The target is a bacterial transcription regulator PadR N-terminal domain-containing protein.

Target sequence: MPPLRDHLPLRPVEFEILLTLAPGERHGYAIIQETESRSQGAIRLETGTLYRALHRLVQEGLVTPIERRPADDGGDERRRYYALTALGRKAAAAEATRMARLVAAARAARLIPAASIP

Starting binder sequence: SRAELLQALDFKAFLQAALKRHVSFFRSEYEKNGGLSPFQEAVYRRIMALMKREFEEVDREIEEAKQ

Nothing here was measured in an experiment: all structures and binding effects are computational predictions.

## Mutant 1: position 57

The first mutation is E to P at position 57, in the binder's second helix, where the glutamate has no steady contact with the target. Predicted binding is far weaker, and the starting design remains the parent sequence. The model cannot place the mutant reliably, probably because proline, which lacks a backbone NH, disrupts the helix.

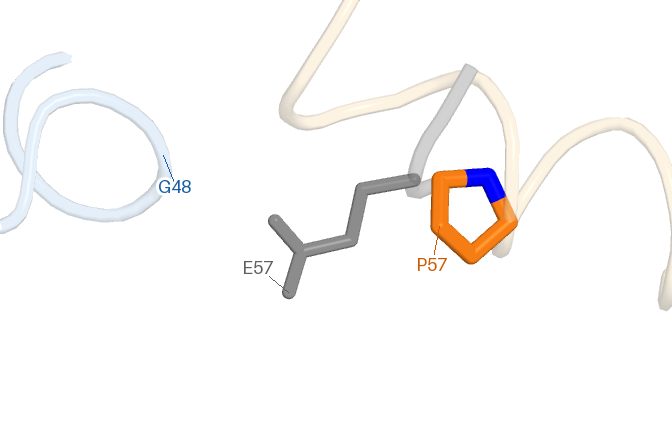
E to P at position 57 near target G48, overlaid on the parent pose, with the old side chain gray, the new one orange and target residues blue. Only one of the repeated predictions is pictured each time, with dashes for its possible hydrogen bonds; the discussion ignores those that don't recur across predictions.

## Mutant 2: position 54

E to Y at position 54 replaces a second-helix glutamate that rests against target G48 and Y51. The mutant underperforms in silico and is dropped. No dependable pose emerges, but the ring may be too bulky so close to the target's backbone.

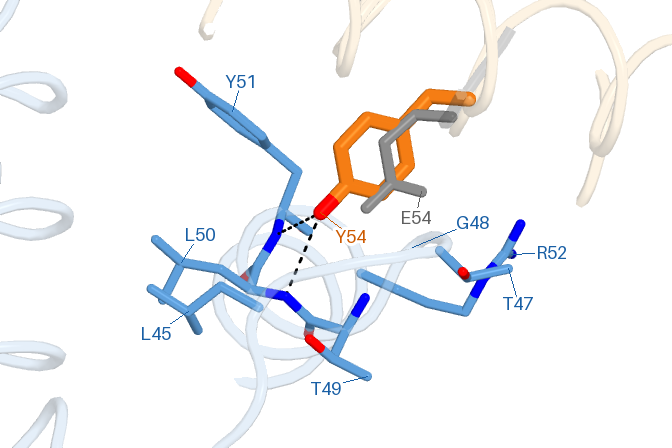
E to Y at position 54, with target G48, Y51 and R52.

## Mutant 3: position 46

Binder R46 forms a salt bridge with target E36 but also lies near the positive target R44. With R to H at position 46, predicted binding is about the same, so arginine stays. The histidine hydrogen-bonds to E36 and touches R44, and losing a repulsion may offset losing the salt bridge.

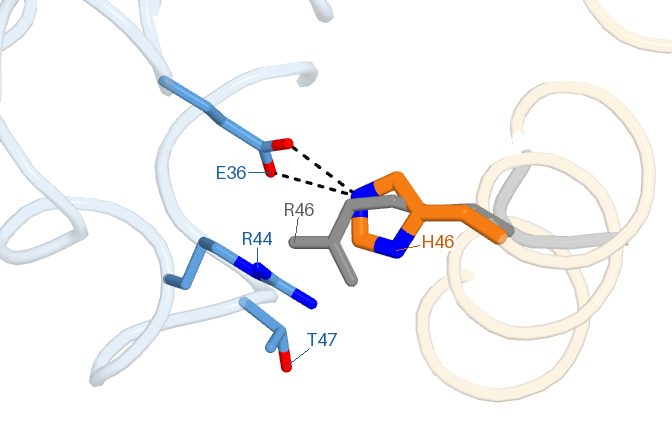
R to H at position 46, with target E36, R44 and T47.

## Mutant 4: position 11

In the binder's first helix, F to V at position 11 removes a ring nestled against target Y51, R52 and H55. This is a poorer predicted binder, and it is set aside. Its placement is uncertain, though valine is probably too short to span those residues.

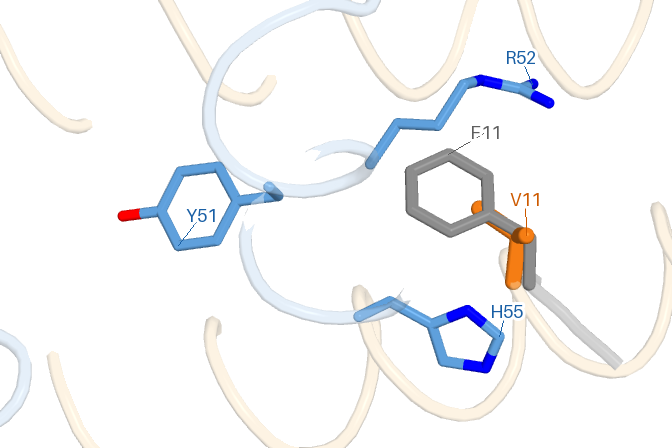
F to V at position 11, with target Y51, R52 and H55.

## Mutant 5: position 54

E to K at position 54 reverses the charge beside target G48 and Y51. By the model, the mutant is far less likely to bind, so glutamate stays. There is no reliable pose to inspect, but repulsion from nearby target R52 is a plausible cause.

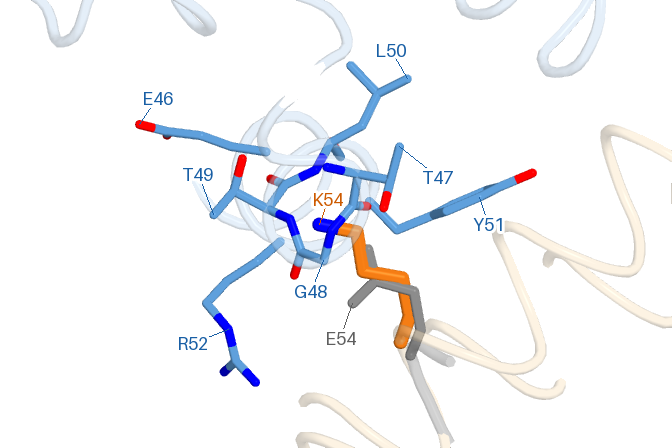
E to K at position 54, overlaid on the parent pose beside target G48, Y51 and R52.

## Mutant 6: position 58

V to W at position 58 enlarges a second-helix residue that only grazes target R52. The mutant is predicted to bind more weakly and is not kept. The model settles on no clear arrangement, perhaps because tryptophan crowds the space around that arginine.

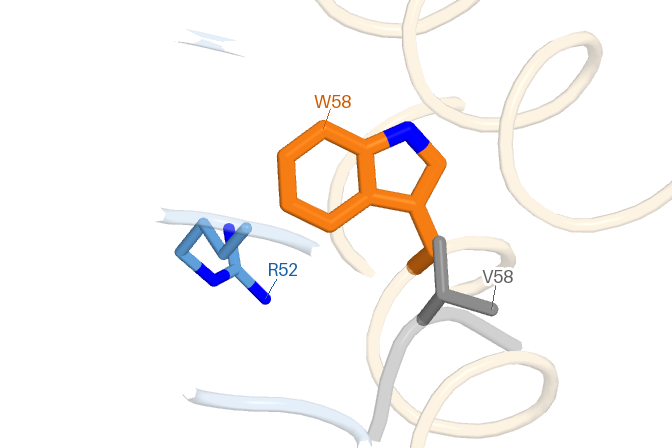
V to W at position 58, with target R52.

## Mutant 7: position 51

The binder's M51 leans on the target's Y51, which happens to share its number. M to Y at position 51 makes a much poorer predicted binder, leaving the parent sequence unchanged. The new contacts are uncertain, but a rigid ring may not fit where flexible methionine does.

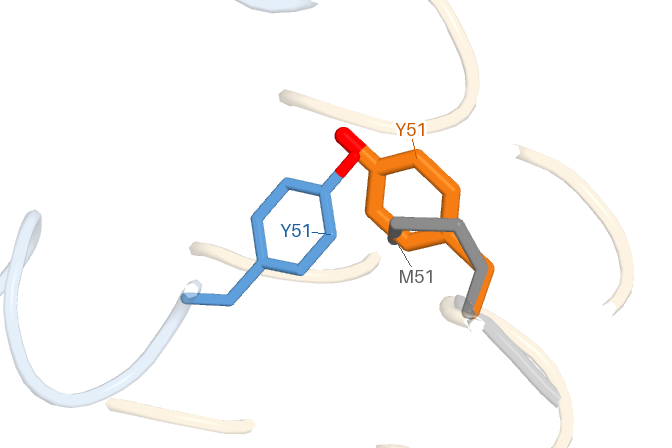
M to Y at binder position 51, overlaid on the parent pose beside target Y51.

## Mutant 8: position 61

E to I at position 61 replaces a second-helix glutamate that forms a salt bridge with target R52. Predicted binding is much weaker, and the mutation is discarded. No convincing pose is found. Isoleucine cannot pair with arginine's charge, which suggests that the bridge is an important anchor.

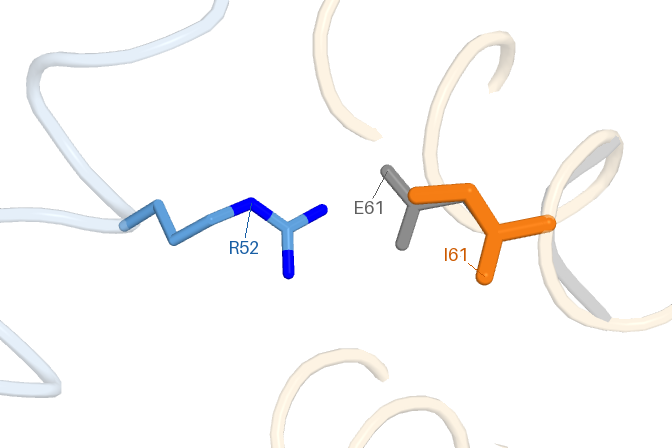
E to I at position 61, overlaid on the parent pose beside target R52.

## Mutant 9: position 14

F to V at position 14 shrinks a first-helix side chain lying against target Y51, L54 and H55. The mutant underperforms badly in silico, so phenylalanine stays. The model cannot dock it with confidence. Valine likely gives up much of the nonpolar contact, and it also suits helices less well.

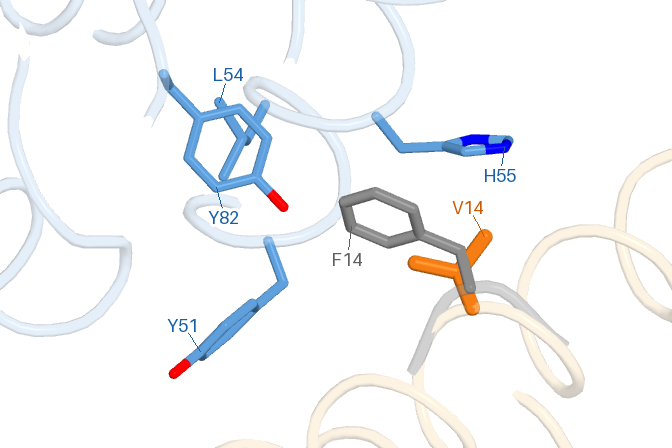
F to V at position 14, overlaid on the parent pose beside target Y51, L54, H55 and Y82.

## Mutant 10: position 25

Further along that helix, F to M at position 25 replaces a ring touching target H27, Y29 and R79. Predicted binding hardly changes, and the parent sequence is retained. Methionine still reaches target H27 and Y29 and trades R79 for R80, so this patch seems to accept a sizeable nonpolar side chain without a ring.

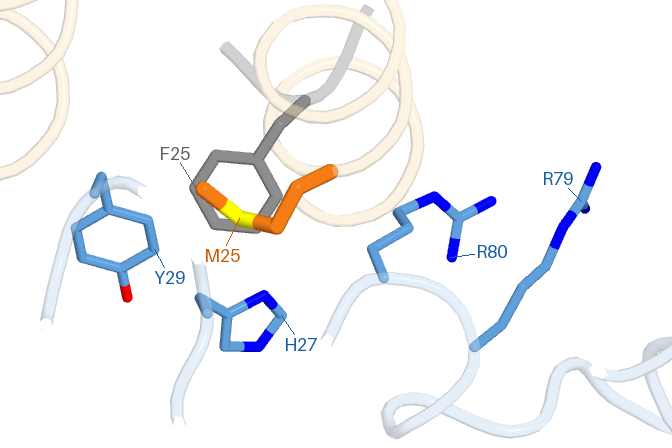
F to M at position 25, with target H27, Y29, R79 and R80.

## Mutant 11: position 11

F to Q at position 11 puts a polar amide in place of the ring that meets target Y51, R52 and H55. The mutant is predicted to bind far more weakly and is dropped. Its pose is unresolved, but glutamine presumably cannot supply the same broad nonpolar face.

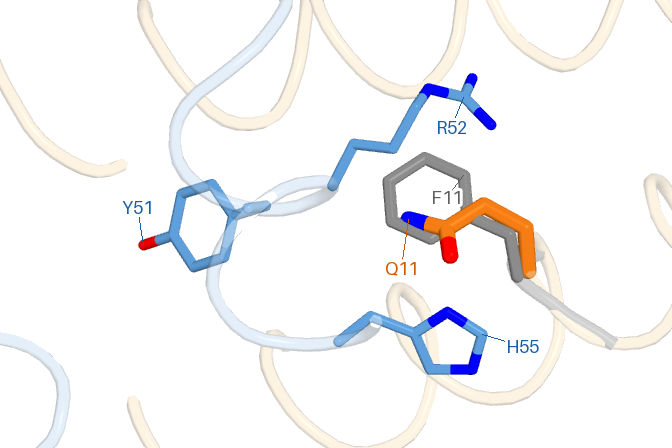
F to Q at position 11, overlaid on the parent pose beside target Y51, R52 and H55.

## Mutant 12: position 11

F to W at position 11 offers the same target residues, Y51, R52 and H55, a larger aromatic group. The model finds this mutant much less likely to bind, so phenylalanine stays again. No trustworthy pose results. Taken with valine and glutamine, this suggests that the site selects for size and shape as well as hydrophobicity.

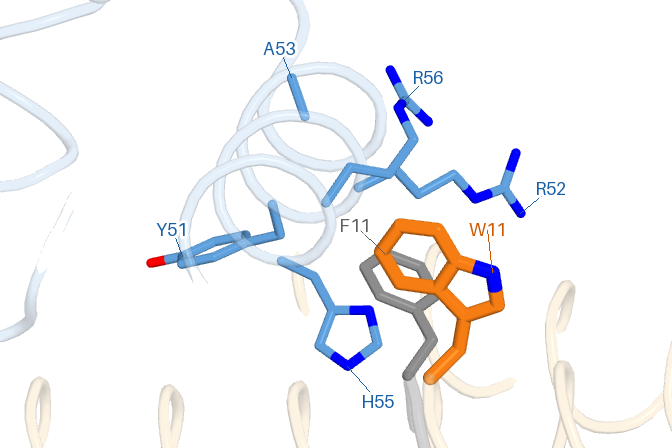
F to W at position 11, with target Y51, R52, H55 and R56.

## Mutant 13: position 39

F to K at position 39 changes a second-helix residue that just brushes target Q33. Predicted binding is stronger, and this mutant becomes the parent sequence.

Lysine also only brushes Q33, so its contacts do not explain the gain. A charged side chain may suit this peripheral spot better than an oily ring. Binder R46 also no longer sits close to target R44 in this model, which could ease repulsion.

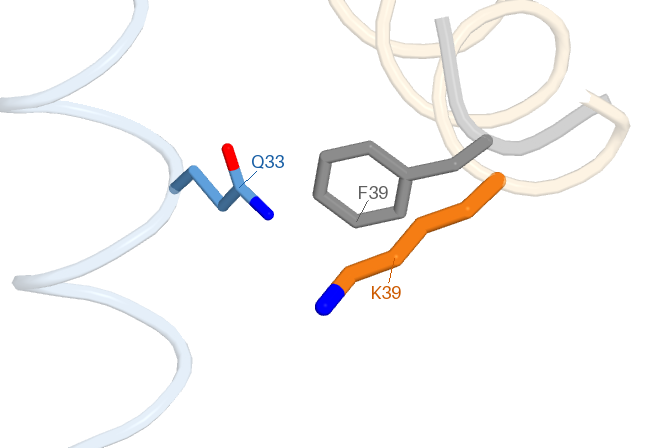
F to K at position 39, with target Q33.

## Mutant 14: position 50

L to Q at position 50 alters a second-helix leucine in only faint contact with target I32, E36 and Y51. The mutant is predicted to bind far more tightly and becomes the parent sequence, carrying K39 along.

Glutamine settles against target E46 and T47, hydrogen-bonding to both the side chain and the backbone of T47. Leucine's side chain can form neither bond, which likely explains much of the gain. Elsewhere, binder Q7 gains a hydrogen bond to target Q59, and binder A18 and H22 press against target Y51. Binder V43 and E54 lose contact with target Q33 and Y51, respectively.

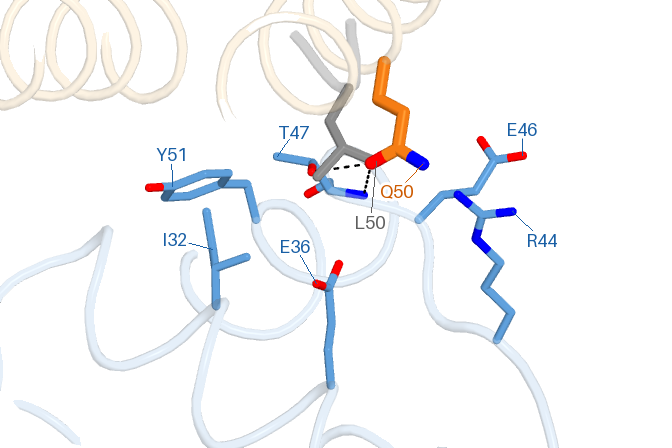
L to Q at position 50, with target I32, E36, E46, T47 and Y51.

## Mutant 15: position 21

Next comes R to T at position 21, in the first helix. In the parent sequence, this arginine forms a salt bridge with target E67 and a hydrogen bond to the backbone of target R78, while lying against the positive target R80. The mutant outperforms its parent in silico, so T21 joins K39 and Q50.

Threonine tucks against target H27 and R79 and hydrogen-bonds to the backbone of R80. A small, neutral side chain probably suits this arginine-rich stretch well enough to outweigh the lost bridge. Binder R27 also gains a salt bridge with target E77, and binder F14 exchanges contact with target Y51 for target V58.

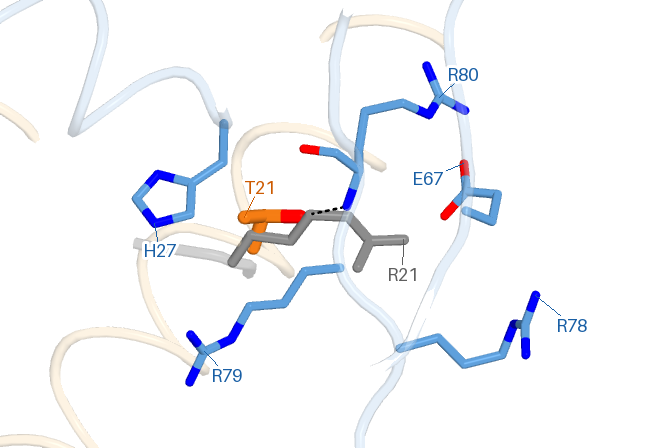
R to T at position 21, with target H27, E67, R78, R79 and R80.

## Mutant 16: position 57

E to W at position 57 replaces a glutamate that now skims target R52. The mutant is about as likely to bind as the parent sequence, by the model, and is not adopted. Tryptophan makes similarly slight contact with R52. This tolerance of bulk supports the idea that proline's effect here comes from the backbone.

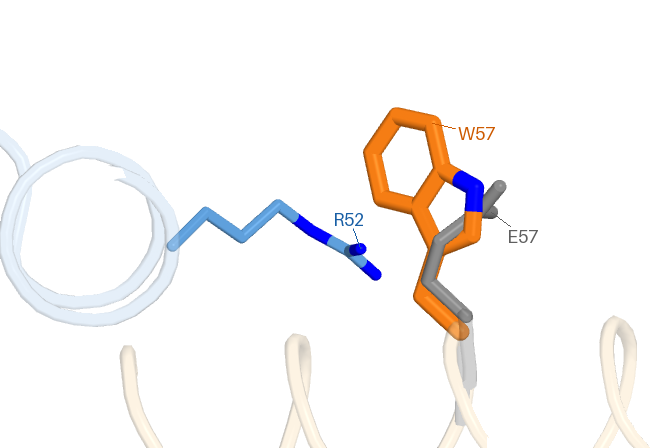
E to W at position 57, with target R52.

## What this target wants from a binder

The best design is mutant 15, a far better predicted binder than the start, with a confidently modelled interface. It combines F to K at position 39, L to Q at position 50 and R to T at position 21.

Final binder sequence: SRAELLQALDFKAFLQAALKTHVSFFRSEYEKNGGLSPKQEAVYRRIMAQMKREFEEVDREIEEAKQ

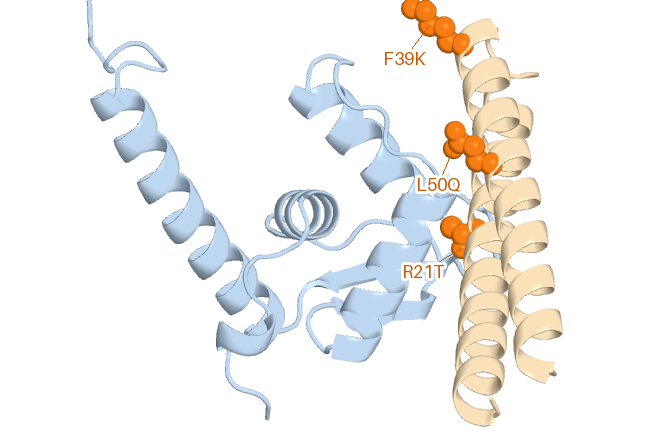
The final complex, with the target pale blue, the binder pale orange and side chains that differ from the start as orange spheres.

The predictions favor a closely fitted nonpolar core on the target helix bearing Y51 and H55, with phenylalanine at binder positions 11 and 14 and methionine at 51. Binder position 25, beside target H27 and Y29, accepts either phenylalanine or methionine.

Around that core, they favor glutamates at binder positions 54 and 61, both paired with target R52 in the final model. Neutral polar residues do well where they can hydrogen-bond to the target's backbone, as glutamine at 50 and threonine at 21 do. At the rim, lysine is preferred over phenylalanine at binder position 39.

The predictions argue against shrinking binder F11 or F14, making position 11 polar, or removing the negative charge at 54 or 61. They also disfavor bulkier aromatic side chains at binder positions 11, 51, 54 and 58, and proline within the second helix, even at a position that makes little contact with the target.